Edits to a nanobody against AP-1 complex subunit gamma-1

The target was AP-1 complex subunit gamma-1 isoform X1 from Zeugodacus cucurbitae, possibly a single domain of it.

Target sequence: MDRNPQGPILTVLNKNDLLVQLVPVRRNDHLQIFMTTTNNSPTTLEEYICQAAVPRAFSLQMLSPSAMVLPPGGVITQELRVVSTSNAILRMRLRILYTVDGQLVVEQTEVTGFPDAALE

Starting nanobody, numbered sequentially along the chain: QVQLVESGGGLVQAGDSLRVSCAGSGFTFSDYAMGWFRQAPGKEREFVASINEGGSTYYADSVRGRFTISRDNAESMMYLQMNSLKPEDTAVYYCAADDFVGPAGFLGTWMDYWGQGTQVTVSS

Every structure and binding outcome here is a computed prediction, not a measurement.

Trial 1. F100P with F106L: predicted binding deteriorated sharply versus the starting design, the first template. In the binder's CDR3, Phe100 had rested against the target's Ala53 to Pro55 and Arg91 to Arg93, and Phe106 against its Arg93, Arg95 and Gln108. The variant could not be placed reliably. Aromatic rings lie well against arginine side chains, and losing both may have been costly.

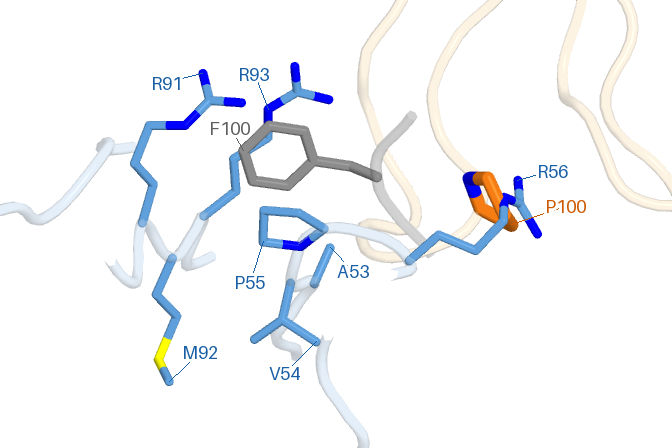
F100P overlaid on the template's pose near target Ala53 to Arg56 and Arg91 to Arg93, with the old side chain gray, the new one orange and target residues blue. Dashes in these pictures mark polar contacts in a single prediction; the text counts only contacts that most of the models share.

Trial 2. With D98G and F100H made, the binder was expected to bind worse. The edits removed a CDR3 salt bridge, from Asp98 to the target's Arg93, and put a smaller, more polar ring at 100. No dependable pose emerged, and either edit could have been responsible.

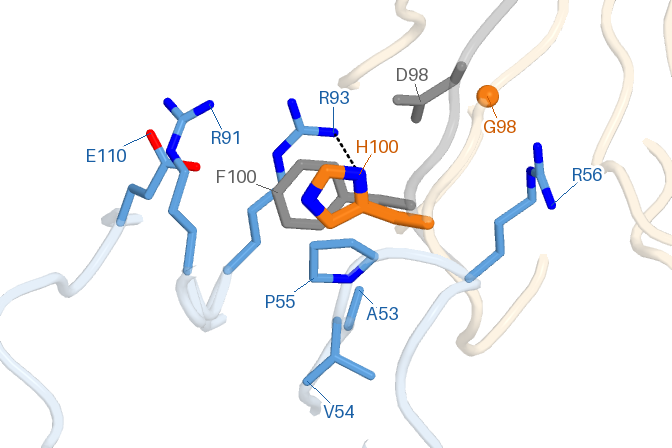
F100H and D98G with target Ala53 to Arg56, Arg91 and Arg93.

Trial 3. For F100Q, the modelled interface was likely worse than the template's. This single edit left the binder's placement uncertain. Glutamine's flexible, polar side chain was probably a poor substitute for a ring lying across the target's Ala53, Val54 and Pro55.

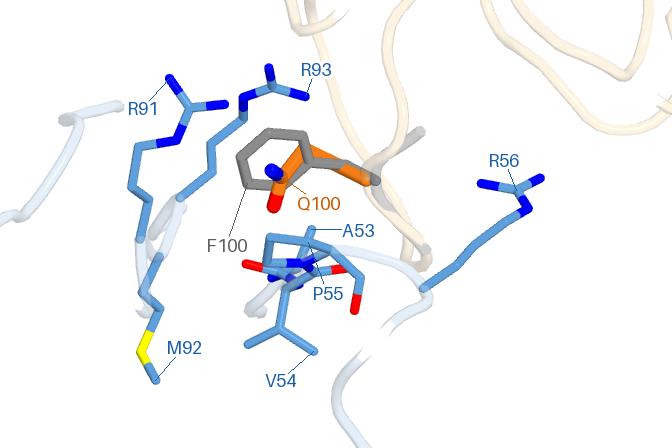
F100Q with target Ala53 to Arg56 and Arg91 to Arg93.

Trial 4. For D99Y, V101Y and F106T together, the predicted verdict was much worsened binding. The binder's Asp99 and Val101 had formed backbone-to-backbone hydrogen bonds with the target's Arg56 and Val54, respectively. No convincing complex formed. Two bulky rings may have disturbed that pairing, or threonine may have covered too little of Phe106's site.

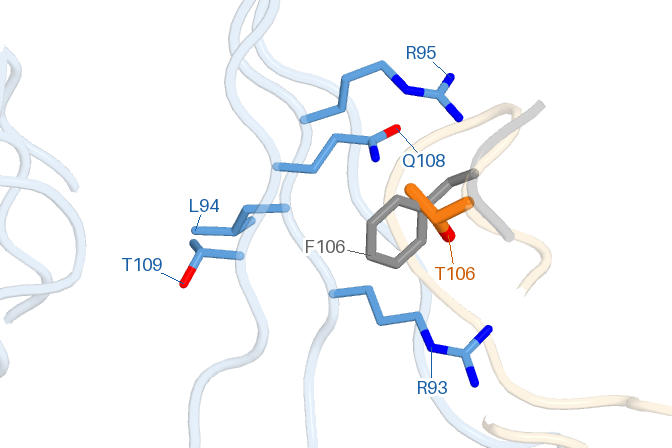
F106T superimposed on the template's pose near target Arg93, Leu94, Arg95, Gln108 and Thr109.

Trial 5. Bearing V101M, the binder was predicted to bind less strongly. Besides its backbone bond, Val101 had leaned on the target's Arg56. Methionine is also nonpolar, though longer and unbranched, yet it gave no trustworthy pose. The contacts did not show why.

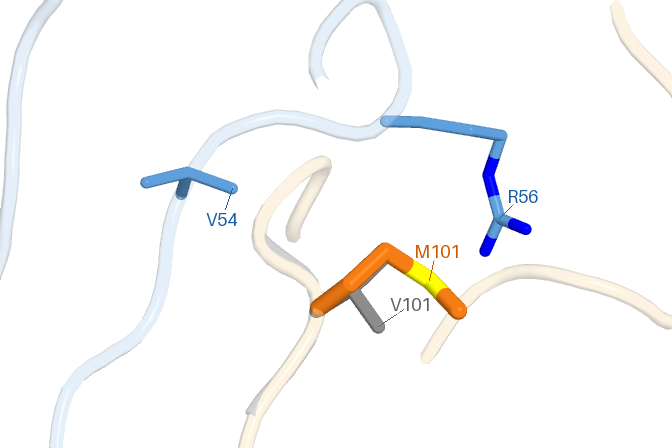
V101M with target Val54 and Arg56.

Trial 6. Once edited by F100A, the binder was expected to hold the target less strongly, and its position was again unresolved. A methyl group could hardly span the target's Ala53 to Pro55 and Arg91 to Arg93 as Phe100 had. With the glutamine result, this suggested a need for a large nonpolar surface.

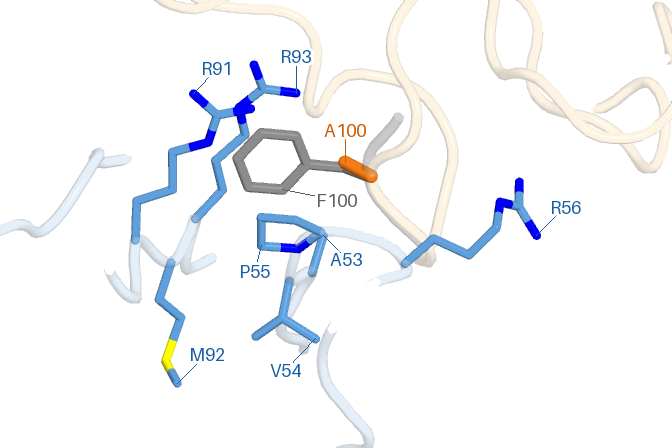
F100A with target Ala53 to Arg56 and Arg91 to Arg93.

Trial 7. D98W: computed binding deteriorated versus the template. The acid that had paired with the target's Arg93 became a large indole, and no reliable pose was found. The trial could not separate the lost charge from possible crowding.

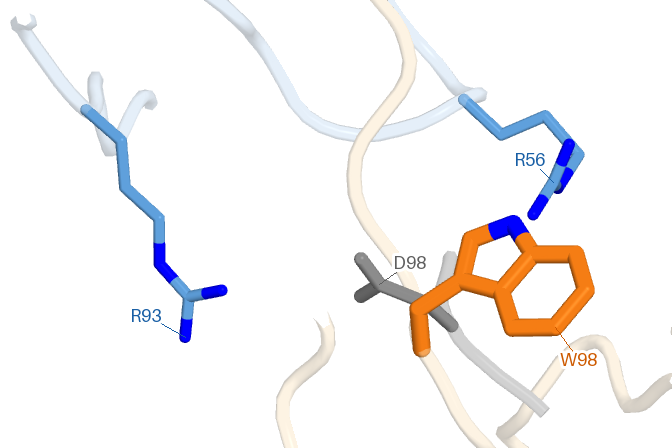
D98W with target Arg56 and Arg93.

Trial 8. With E53Q, D98Y and D112R made, the binder was predicted to bind far worse. Its Glu53, in CDR2, had only grazed the target's Arg56, but Asp98 and Asp112 had formed salt bridges with the target's Arg93 and Arg91. The variant found no clear placement. Removing three acids and adding a positive charge probably suited this arginine-rich surface poorly.

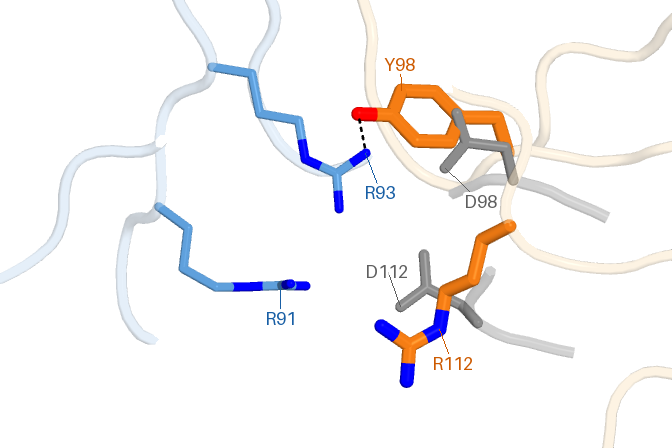
D98Y and D112R with target Arg91 and Arg93.

Trial 9. For Y32F, V101R and L107S, the modelled interface was likely better than the template's. In CDR1, Phe32 gave up tyrosine's contact with the target's Arg56. Arg101 kept the backbone bond to the target's Val54 and lay against Arg56 despite their like charges. Ser107 hydrogen-bonded to the target's Gln108, where leucine had made no lasting contact.

The binder's Asp99 also settled against Arg56, while its Asp31 lost a backbone bond to that residue. Its Trp110 shifted from the target's Arg91 toward Gln108 and Thr109, and its Phe106 left Gln108. No single edit could be credited, and all three entered the template.

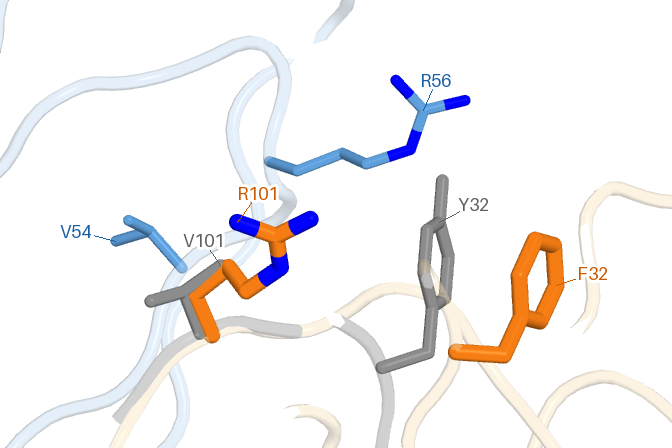
V101R and Y32F with target Val54 and Arg56.

Trial 10. For D99W with G102V, the predicted verdict was greatly worsened binding. In the new template, Asp99 held the target's Arg56 by both a backbone bond and a salt bridge, and Gly102 skimmed the target's Ala52 and Ala53. No dependable pose remained. Tryptophan could not supply the charge, and valine may have strained a loop that relied on glycine's flexibility.

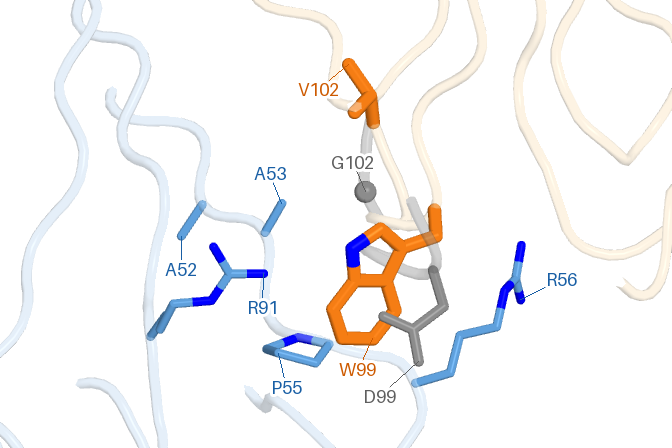
D99W and G102V with target Ala52, Ala53, Pro55, Arg56 and Arg91.

Trial 11. Bearing N52T and D98T, the binder was predicted to bind more strongly. Its CDR2 position 52 made no persistent contact before or after. Thr98 only brushed the target's Arg93, whose salt bridge passed from Asp98 to the binder's Asp112, which released the target's Arg91. Phe106 regained the target's Gln108, while the binder's Ala104 and Ser107 lost hydrogen bonds to Arg95 and Gln108, respectively. The acid at 98 was thus dispensable here, perhaps because another took over. Both edits were carried forward.

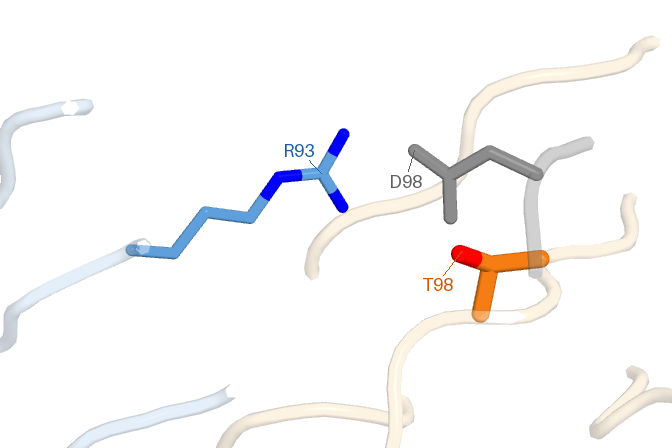
D98T with target Arg93.

Trial 12. Once edited by R101Y and G102A, the binder was expected to bind much less strongly. Arg101 had met the target's Val54 and Arg56, with Gly102 just reaching its Ala52 and Ala53. The complex could not be modelled with confidence. Even a methyl at 102 might have crowded the loop, but the tyrosine could also have been responsible.

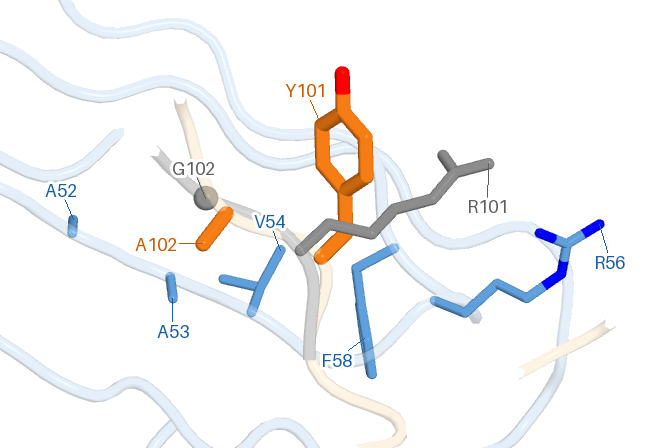
R101Y and G102A with target Ala52, Ala53, Val54, Arg56 and Phe58.

Trial 13. G102K with P103L: predicted binding deteriorated steeply versus the template. The binder's Pro103 had sat against the target's Gln51, and the variant had no settled pose. Glycine and proline often shape a turn, so replacing both may have changed the loop's path.

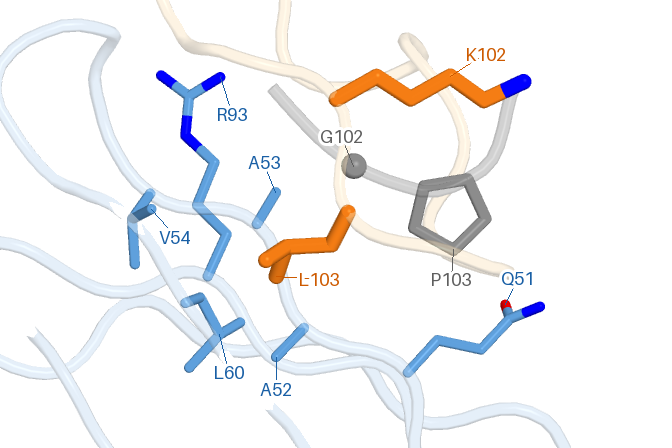
P103L and G102K overlaid on the template's pose near target Gln51 to Val54, Leu60 and Arg93.

Trial 14. With S107L made, the binder was predicted to bind better. Ser107 no longer had a stable contact, and the restored leucine only lightly touched the target's Ala53. The binder's Thr109 gained a hydrogen bond to the target's Gln108, while its Gly105 lost a backbone bond to the target's Arg95. Such small changes hardly explained the gain, though leucine may have supported the loop's shape. It joined the template.

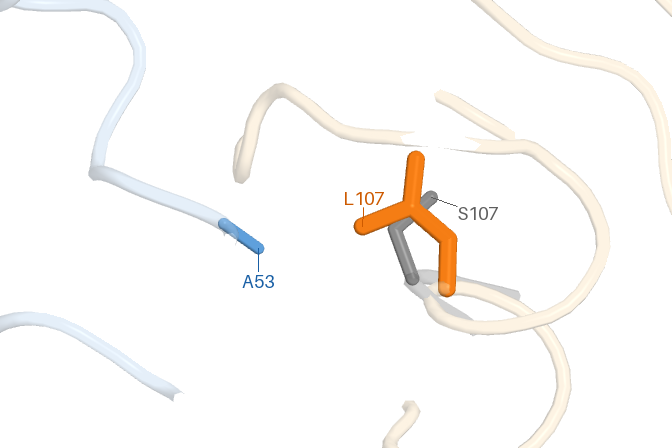
S107L with target Ala53.

Trial 15. For T98V, R101V and F106Y, the modelled interface was likely far worse than the template's. Val98 grazed the target's Arg93 as threonine had, and Val101 kept the backbone bond to the target's Val54. Tyr106 preserved Phe106's now broad footprint, over the target's Gln51 to Ala53, Arg93 to Arg95 and Gln108, and added a hydrogen bond to the target's Leu94 backbone. However, the unedited Asp99 lost its salt bridge and packing with the target's Arg56, which may have outweighed that addition.

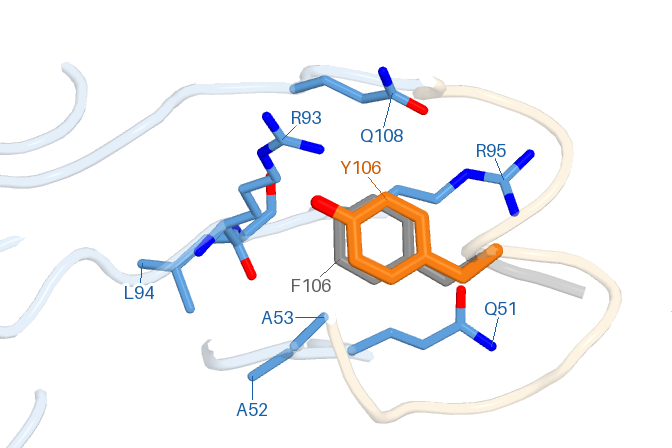
F106Y with target Gln51 to Ala53, Arg93 to Arg95 and Gln108.

Trial 16. For R101Y alone, the predicted verdict was worsened binding. Tyr101 retained the backbone bond to the target's Val54 but did not lie against Arg56, and the binder's Asp99 again lost its salt bridge and packing there. This suggested that Arg101 helped to align Asp99 with the target's Arg56, despite the nearby like charge.

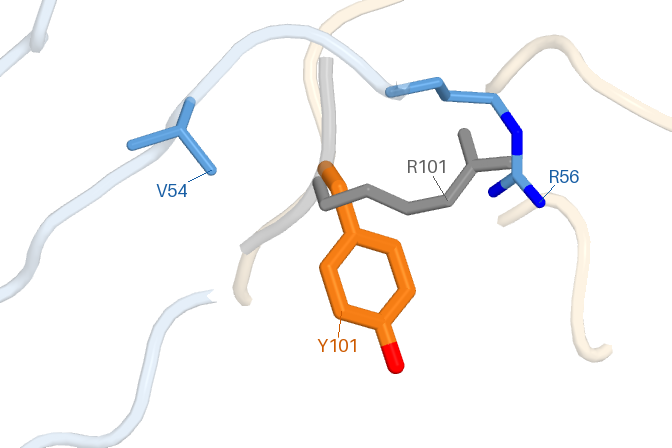
R101Y with target Val54 and Arg56.

Trial 17. Bearing R101F and T109Q, the binder was predicted to bind far less strongly. Phe101 kept arginine's contacts with the target's Val54 and Arg56, yet Asp99's salt bridge and packing disappeared, so merely touching Arg56 seemed insufficient. The binder's longer Gln109 only skimmed the target's Arg95 and Gln108, giving up threonine's hydrogen bond to the latter.

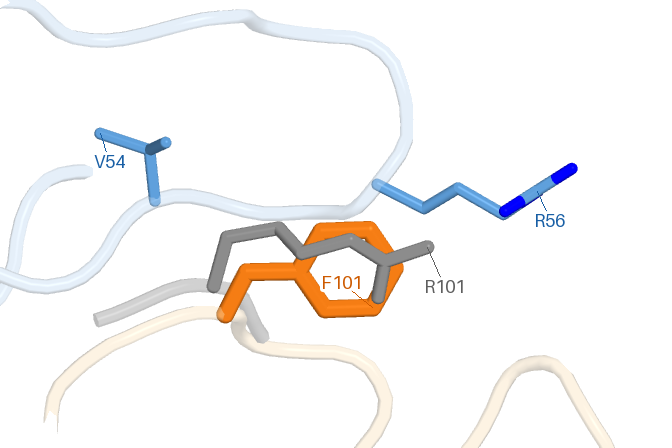
R101F with target Val54 and Arg56.

Trial 18. Once edited by D99W, R101Q and T109G, the binder was expected to bind much less strongly. Trp99 kept the backbone bond to the target's Arg56 and reached its Pro55 and Arg91, but lacked the salt bridge. Gln101 retained arginine's contacts and added a hydrogen bond to the Arg56 backbone, and the binder's Thr98 gained one to the target's Arg93. Gly109 lost the bond to the target's Gln108. The new contacts apparently did not repay the losses.

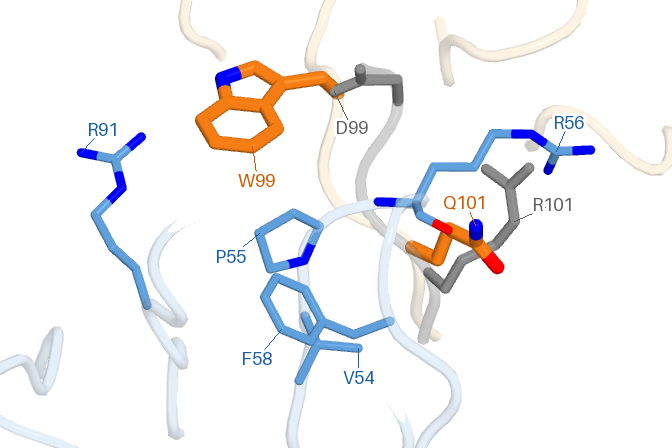
R101Q and D99W with target Val54, Pro55, Arg56, Phe58 and Arg91.

The best design came from trial 14. It carried Y32F, N52T, D98T and V101R, with Leu107 restored, and was predicted to bind far better than the start, through a confidently modelled interface.

Final sequence: QVQLVESGGGLVQAGDSLRVSCAGSGFTFSDFAMGWFRQAPGKEREFVASITEGGSTYYADSVRGRFTISRDNAESMMYLQMNSLKPEDTAVYYCAATDFRGPAGFLGTWMDYWGQGTQVTVSS

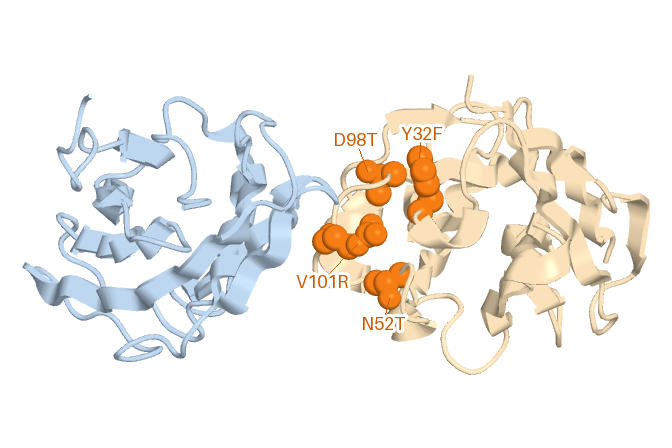
The final complex, with the target pale blue, the binder pale orange and side chains differing from the start as orange spheres.

Against this target, the predictions favored a CDR3 that paired its backbone, at 99 and 101, with the target's Arg56 and Val54, and brought acids and aromatic rings to the arginines. The binder's Asp31 and Asp99 formed salt bridges with Arg56, and its Asp112 with Arg93. Phenylalanines at 100 and 106 covered the target's Gln51 to Pro55 and Arg93 to Arg95, while Trp110 lay over the target's Arg93 and Gln108 to Glu110. Arginine was preferred at 101, apparently supporting Asp99, and leucine over serine at 107. Threonine sat well at 98 and, at 109, hydrogen-bonded to the target's Gln108.

The predictions disfavored smaller or polar replacements for Phe100, tryptophan at 98, and methionine or tyrosine at 101. Variants that replaced Asp99, Gly102, Pro103, Phe106, Thr109 or Asp112 also fared badly, although each carried other edits too. Extra hydrogen bonds did not rescue predicted binding when the salt bridge from the binder's Asp99 to the target's Arg56 was lost.